Q: Let's take a minibinder aimed at a phage tail protein from Bacillota and follow its mutations one at a time. The two chains are these.
Target: MAIAGFNGSVKIGAATTVSDIENWSLDIEAETLESNPFDGNGWRSAVAGIKGWSGSFEGTWKVSADTTGQKALQDALLAGTTLELRFYTNVTNYYSGTAYLTSMNVETPADDLVRITFDFQGTGALAYT
Starting binder: SEEAERESERNSKESKAKSDKVLKKLDAAGGDDKERARLEKENAQILQDFSNAQKAVAEREKARRAAQ

Here is the predicted structure of the unmutated complex.
């Protein structure tokens, strides 16, 4: 039996579900930086570098109807402002952080619904709840 | 530069105004599937034009810096 609701869902903040999002993808990365001090005795050394996160989510185009969700995302993209995003892994748990929307792609297949993909770039920490 | 920032902001305002008008028409179109599809495509073109305009600003600023 399929569970409807937050599986694969995206929210703006705690309360605003983005309408008709079908999947999301989140890339989390950490850099390492090589360090080789003179007294390292010839062994390669490394330290932790900068961490980042980015990704995309997609679904059916509803920008005109979803004024608090998809429209707000389009507006943030056009304005170059950030939003708090939540990426739910189930009804309770989610990744969250502050992000810029970096692109919107709209596809108009001849025999299917209009599709939309939002790309994002995180700024600051990503949390898991 | 300030010139690039002003052009970028102008592009943002113009694209938002165009998109808002199209979205209002979409609200008014009701169940007319053909008109809705046309308007959705128009909105997508507005966003593509915005992306192209912002790329052009970035390329001109890059070229200006390279000439300094």
């Amino acid at each position: 039996m399929a569970i409807a609701g937050f599986n694969g869902s995206v929210k703006i903040g705690a309360a605003t579900t983005v309408s008709d999002i079908e999947n999301w993808s989140l890339d989390i990365e950490a850099e390492t930086l090589e360090s080789n001090p003179f007294d390292g005795n010839g062994w390669r050394s490394a330290v932790a570098g900068i961490k980042g996160w980015s990704g995309s989510f997609e679904g059916t185009w509803k920008v005109s109807a979803d004024t608090t969700g998809q429209k707000a995302l389009q507006d943030a993209l056009l304005a170059g402002t950030t939003l708090e995003l939540r990426f739910y892994t189930n009804v309770t748990n989610y990744y969250s952080g502050t992000a810029y929307l970096t692109s919107m792609n709209v596809e108009t297949p001849a025999d299917d619904l209009v599709r939309i993909t939002f790309d994002f770039q995180g700024t600051g920490a990503l949390a898991y709840t | 530069s300030e010139e690039a920032e002003r052009e970028s902001e102008r592009n943002s305002k113009e694209s938002k105004a165009k998109s808002d008008k199209v979205l209002k028409k979409l609200d008014a179109a009701g169940g007319d599937d053909k008109e809705r599809a046309r308007l959705e495509k128009e909105n997508a073109q507005i966003l593509q034009d915005f992306s192209n305009a912002q790329k052009a600003v970035a390329e001109r600023e890059k070229a200006r810096r390279a000439a300094q």
How does the starting design sit?

A: Everything here, poses and rankings alike, comes from computation, not from measurement. In the model, two binder helices lie against the target. On helix 1, K16 pairs with target D75 but sits near the like-charged K71, while D20 does the reverse, pairing with K71 near D75. S12 hydrogen-bonds to the backbone of target L78, and S19 to target Q74. L23 and L26 rest against target W61 and S64, with L23 also touching V63 and K71. On helix 2, E40 leans on target W61 and V114, N43 hydrogen-bonds to Q74, A44 meets V106, L47 covers Q74, L78 and M104, and F50 touches L78. Each mutant is compared with the parent, the best design so far, and replaces it only by ranking better.

Q: Start with L26→I, on helix 1. Same size, different branching. What happens?

A: The mutant ranks better and becomes the parent. Yet the contacts look the same: L26 touches target W61 and S64, and so does I26. The gain may come from how the branched side chain fits, but the contacts don't show it.

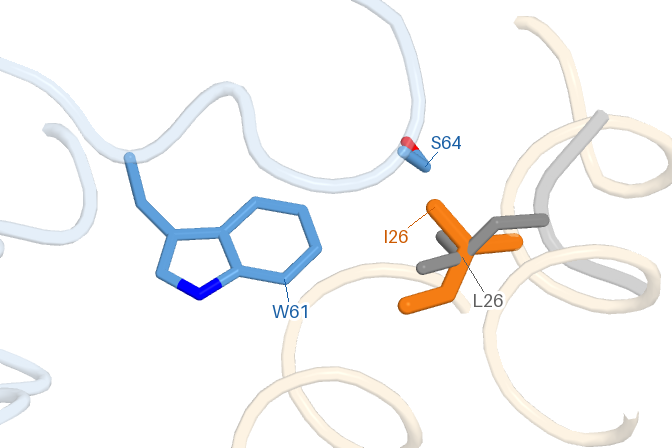
L26→I on the binder, old side chain gray and new one orange, with target W61 and S64 in blue. The close-ups each come from a single predicted structure, whose polar contacts are dashed; a bond that most other predictions lack is treated as absent in the text.

Q: Next, two mutations together on helix 1: S19→R and D27→A.

A: Predicted binding is greatly reduced, so the parent stays. S19 hydrogen-bonds to target Q74, and D27 only just reaches S64. With both changed, the model finds no placement it trusts. A long, charged R in place of a small S could be the trouble, but the pair doesn't separate the two mutations.

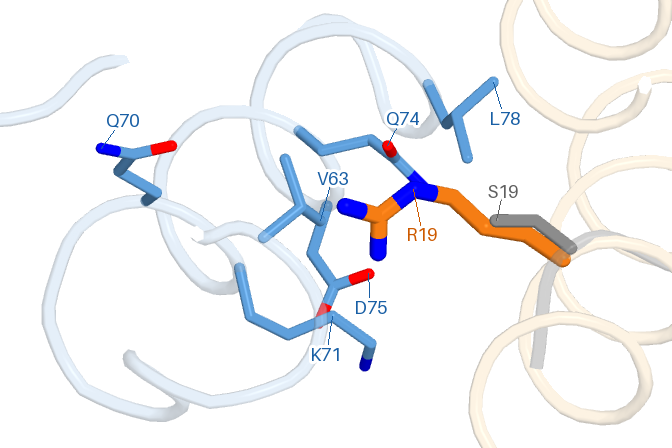
S19→R, with the mutant laid onto the earlier pose, near target V63, Q70, K71, Q74, D75 and L78.

Q: And D27→E, which keeps the charge but lengthens the side chain?

A: This one comes out ahead in the prediction and is the new parent. D27 has only a marginal contact with target S64, whereas E27 lies against S64 and hydrogen-bonds to it. The extra length probably supplies the reach.

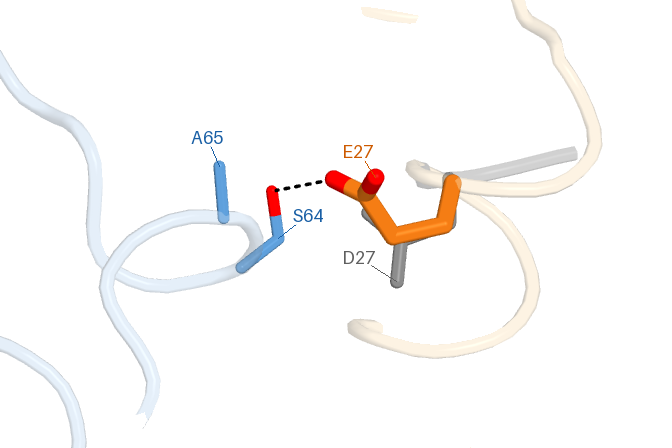
D27→E beside target S64 and A65.

Q: Now K16→W, a charged residue swapped for a large aromatic one.

A: The mutant is predicted to weaken binding badly, and the parent stands. K16 has a salt bridge with target D75, though K71 is an unfavorable neighbor. W16 cannot keep that salt bridge, and the model no longer gives a dependable pose. Lost charge and added bulk are both plausible reasons.

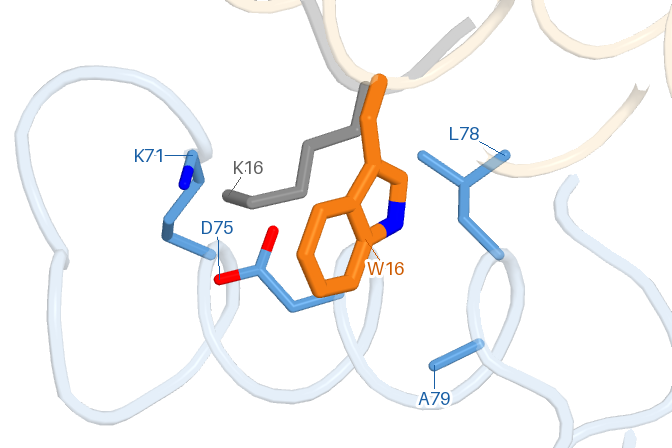
K16→W near target K71, D75, L78 and A79.

Q: What about K41→A on helix 2?

A: Predicted binding is essentially unchanged, so the mutation isn't kept. K41 rests against target T108, and the short A41 has no lasting contact. E40 also loses its touch on target V114. Neither contact seems to count for much in this pose.

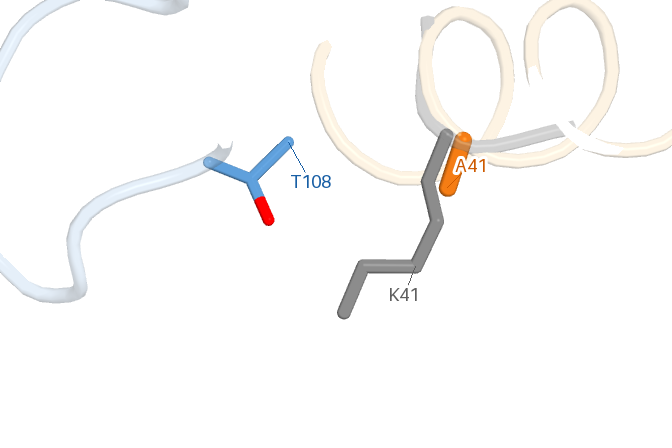
K41→A beside target T108.

Q: Two on helix 1 again: D20→E and E27→M.

A: The modelled interaction gets much weaker, and the parent is retained. E20 keeps the salt bridge with target K71 and the awkward closeness to D75. M27 still touches S64 but gives up the hydrogen bond that E27 makes there, as an uncharged side chain would. K16 also moves away from K71, which should do no harm. These changes look small beside so large a drop, and the two mutations aren't separated.

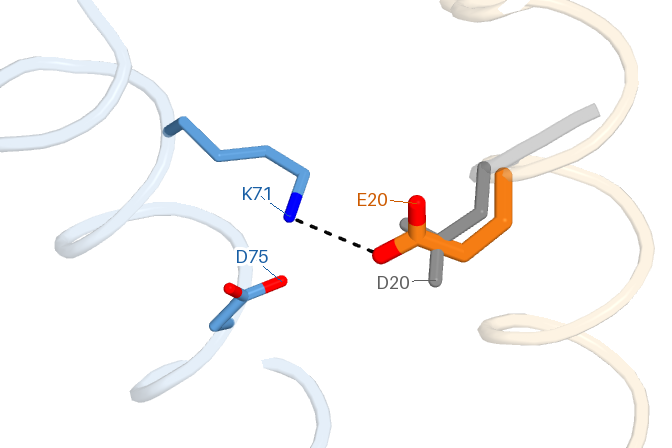
D20→E near target K71 and D75.

Q: L47→W, in the middle of helix 2?

A: It ranks far worse, and the parent holds. L47 fits against target Q74, L78 and M104. With W47 there is no pose to rely on, perhaps because the aromatic side chain is too big for the space L fills.

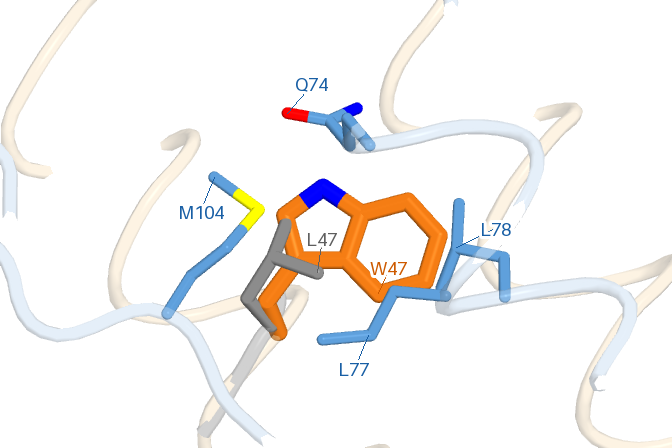
L47→W, with the mutant laid onto the earlier pose, near target Q74, L77, L78 and M104.

Q: K25→E reverses a charge on helix 1. Does it matter?

A: Hardly: the mutant ranks level with the parent, which stays. Neither K25 nor E25 has a steady contact with the target, which fits the result. E40 loses its contact with target V114, again without visible cost.

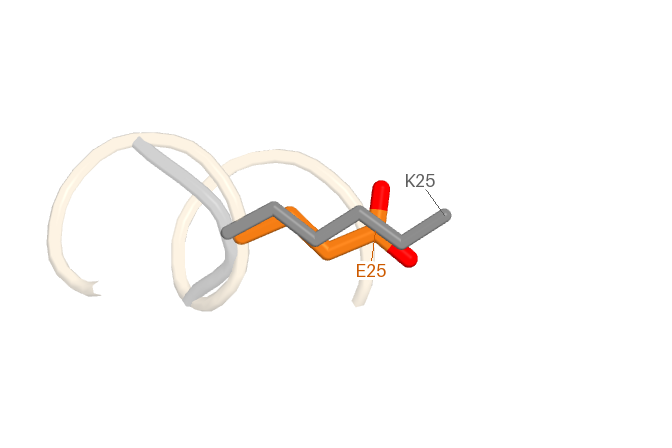
K25→E on the binder, with no target residue close enough to be drawn.

Q: Back to position 47, with L47→N.

A: Predicted binding is reduced, and the parent remains. The binder takes up a different pose, in which N47 touches target I12 and hydrogen-bonds to T16 instead of covering Q74, L78 and M104. A polar side chain likely suits that greasy patch poorly.

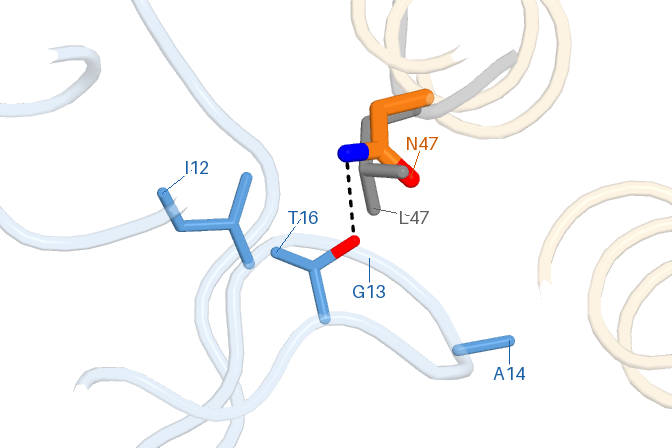
L47→N, with the old binder laid onto the new pose, near target I12, G13, A14 and T16.

Q: Now K16→W together with K41→L, one on each helix.

A: The double mutant is predicted to strengthen binding and becomes the parent. The pose shifts: W16 lies against target D75 and L78, and L41 against P109 and V114, where K41 had touched T108. R36 gains a hydrogen bond to S64, while E40 now contacts K62 and hydrogen-bonds to the backbone of V63. In exchange, D20 loses its salt bridge with K71 and L23 its contact with W61. K16→W alone does badly in the earlier parent, so the benefit seems to depend on the combination, but K41→L is never tested alone.

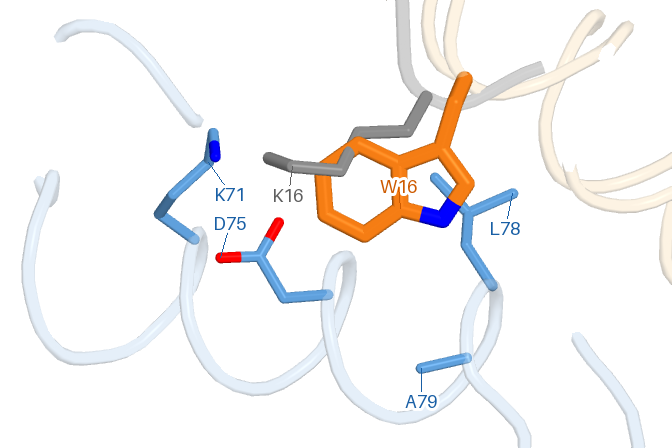
K16→W near target K71, D75, L78 and A79.

Q: On this new parent, W16→H with S51→N?

A: The pair falls far behind in the prediction, so the parent stays. W16 covers target D75 and L78. S51, on helix 2, touches S103 and M104 and hydrogen-bonds to the backbone of M104. The model offers no reliable pose for the pair, and this mutant alone can't say which mutation is responsible.

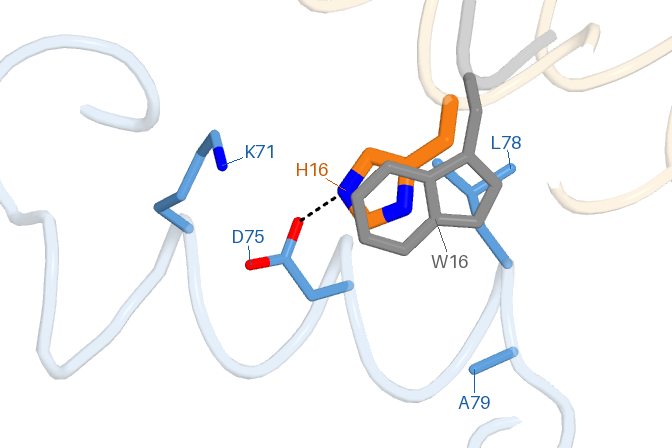
W16→H near target K71, D75, L78 and A79.

Q: Q48→V, polar to greasy on helix 2?

A: Predicted binding drops sharply, and the parent is kept. Q48 rests on target N105 and V106 and hydrogen-bonds to the backbone of V106. The side chain of V cannot form a hydrogen bond, which may be why the pose is no longer trustworthy.

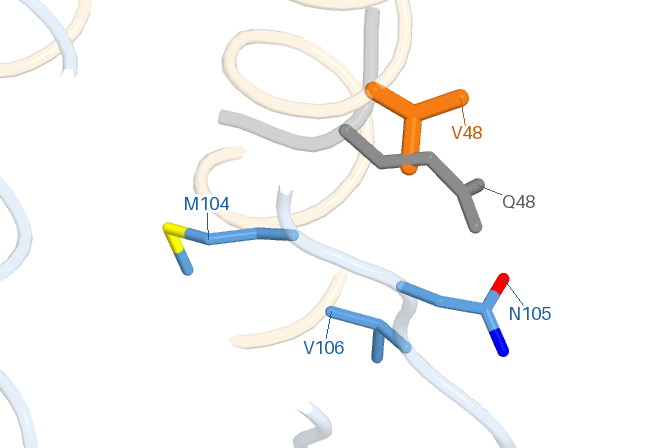
Q48→V near target M104, N105 and V106.

Q: A gentler change: L47→I.

A: The mutant still ranks worse, and the parent stands. L47 now reaches target W61, Q74, L77, L78 and M104, but I47 keeps only Q74, L78 and M104. Elsewhere, R36 loses its hydrogen bond to S64 and L41 its contact with P109. Since L and I are equally greasy, shape is the likelier cause.

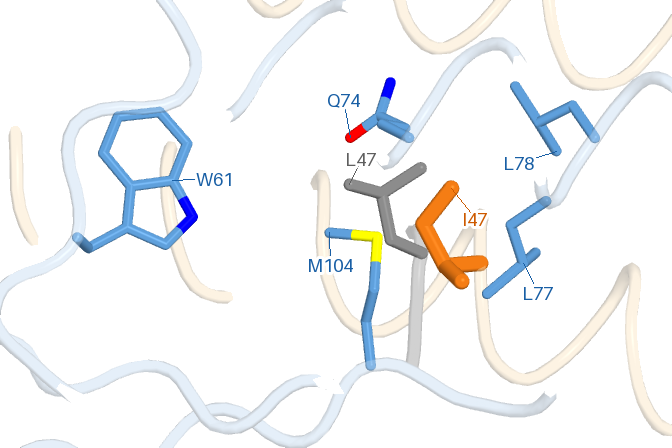
L47→I near target W61, Q74, L77, L78 and M104.

Q: I26→V and E40→F together?

A: The modelled interaction gets far weaker, and nothing is carried forward. I26 only grazes target S64. E40 does more: it contacts K62 and hydrogen-bonds to S64 and to the backbones of V63 and S64. F40 can't make those hydrogen bonds, a likely handicap, but the pose is uncertain and the mutations come as a pair.

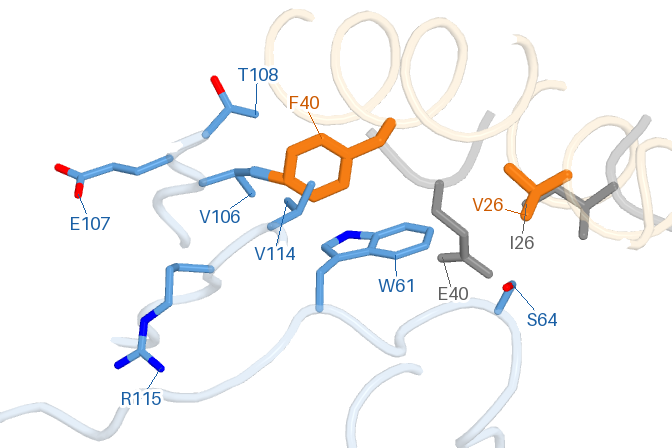
E40→F and I26→V near target W61, S64, V106, E107, T108, V114 and R115.

Q: Then E40→Q, by itself?

A: It comes out behind in the prediction, leaving the parent in place. The pose shifts, and Q40 leans on target W61 and V114 instead of holding K62, V63 and S64. L23 gains W61 and V63, and I26 gains W61, but R36 loses S64 and L41 loses P109 and V114. Q is about the size of E, so the missing negative charge, near K62, is a reasonable suspect.

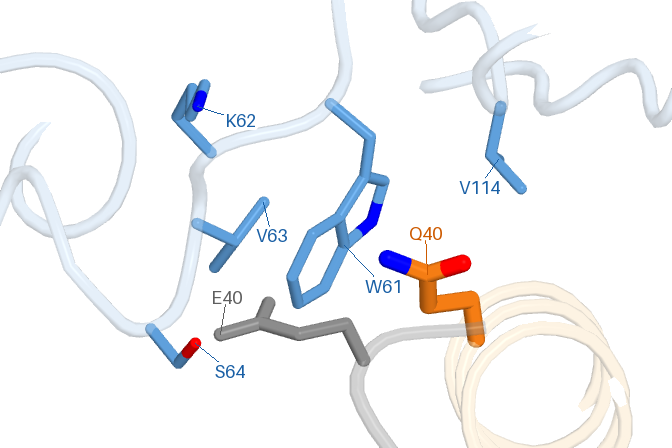
E40→Q near target W61, K62, V63, S64 and V114.

Q: S51→N, this time alone?

A: It is predicted to weaken binding severely, so the parent stays. S51's contacts with target S103 and M104, including the hydrogen bond to the M104 backbone, have no dependable replacement. N is polar too, so its larger size may be the problem. This mutation is therefore enough to account for the earlier failure alongside W16→H, and that pair says little about H16.

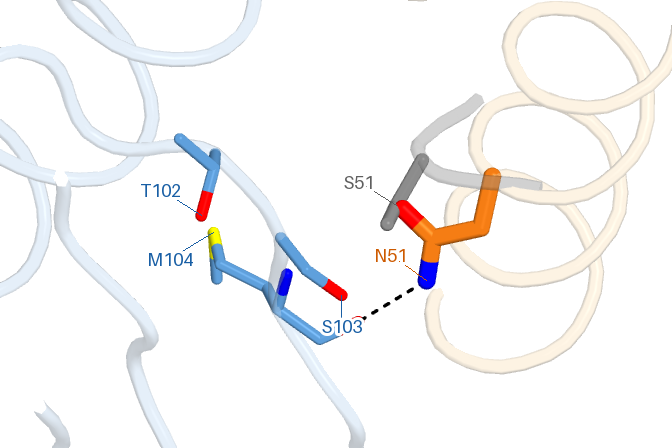
S51→N near target T102, S103 and M104.

Q: L23→M with L47→H?

A: The pair ranks far below the parent, which remains. L23 touches only target K71 in this pose, while L47 covers W61, Q74, L77, L78 and M104. No confident arrangement emerges. A polar H in L47's greasy surroundings is a plausible culprit, though the pair doesn't prove it.

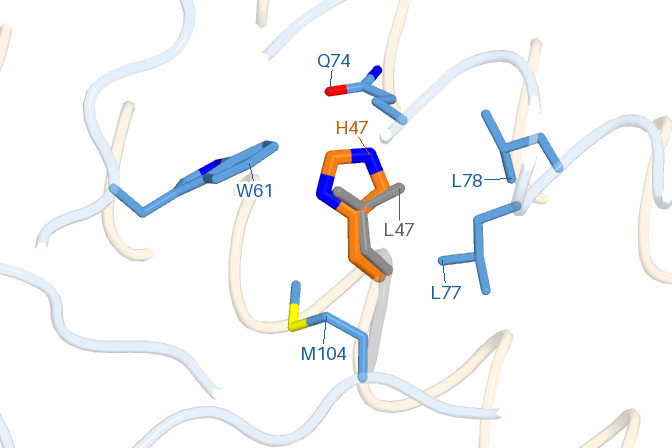
L47→H, with the mutant laid onto the earlier pose, near target W61, Q74, L77, L78 and M104.

Q: Position 40 once more: E40→M.

A: Predicted binding is reduced, and E40 stays. M40 gives the same picture as Q40: the pose shifts, the side chain leans on target W61 and V114, and the hydrogen bonds to V63 and S64 disappear, as do R36's to S64 and L41's contacts. M also lacks E's charge, so the same inference holds.

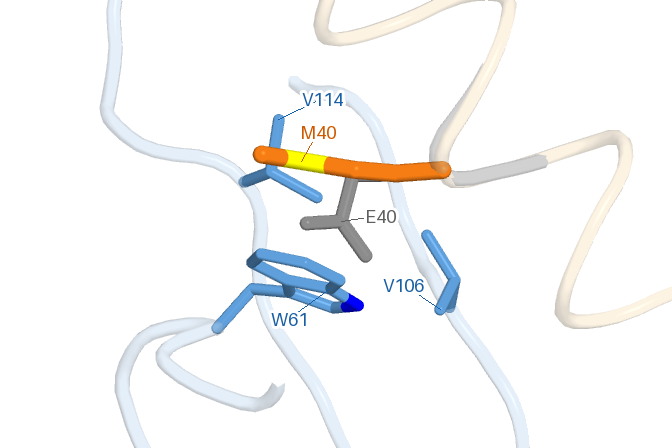
E40→M, with the old binder laid onto the new pose, near target W61, V106 and V114.

Q: And N43→R, on helix 2?

A: The mutant ranks far worse, and the parent is unchanged. N43 hydrogen-bonds to target Q74. R43 is longer and positively charged, which may not suit the site, and the model has no firm pose for it.

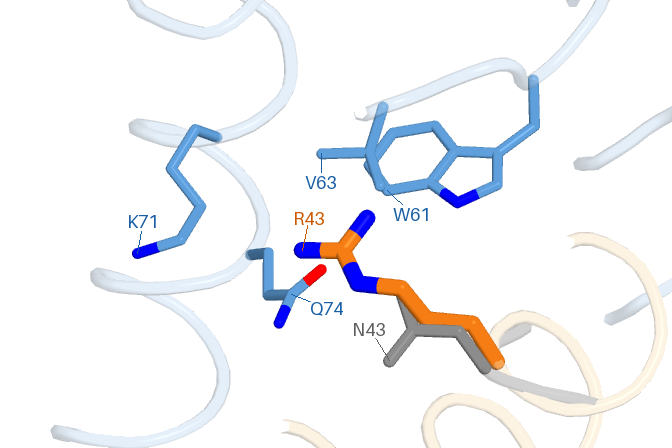
N43→R, with the mutant laid onto the earlier pose, near target W61, V63, K71 and Q74.

Q: So which design is best overall?

A: The one carrying L26→I, D27→E, K16→W and K41→L. It ranks far better than the starting design, and its modelled pose is confident. Whether it really binds is unknown.
Best design: SEEAERESERNSKESWAKSDKVLKKIEAAGGDDKERARLELENAQILQDFSNAQKAVAEREKARRAAQ

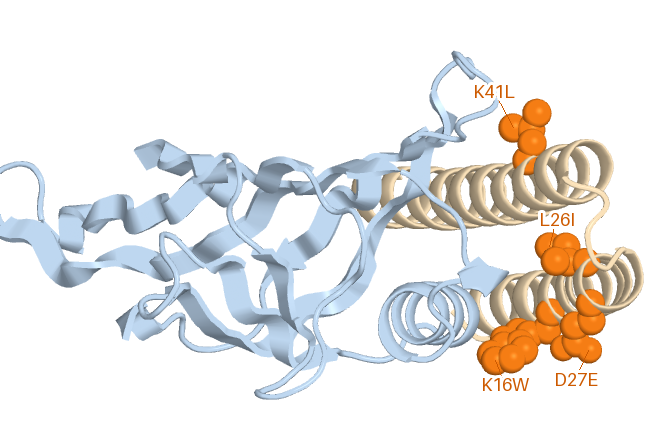
The whole complex, target pale blue and binder pale orange, with the side chains that differ from the start as orange spheres.

Q: What does this target want from a binder?

A: The predictions favor a greasy center with precise polar contacts around it. Position 47 wants L, to cover target W61, Q74, L77, L78 and M104: W, N and I all rank worse there, and H fails in a pair. Position 40 wants E, for K62, V63 and S64: Q and M each fall behind, and F does in a pair. Along the strand from S103 to V106, keep Q48 and the small S51, and keep N43 for Q74. S19, also at Q74, is best left alone, though R there is tested only alongside another mutation. At 27, E reaches S64 better than D, and at 26, I is preferred to L for reasons the contacts don't reveal. W16 and L41 are favored as a pair, over L78 and D75 and over P109 and V114, but W16 without L41 is not. What to avoid is bulk or lost hydrogen bonds at the tightly fitted helix 2 positions; position 25, which faces no target residue, tolerates even a reversed charge.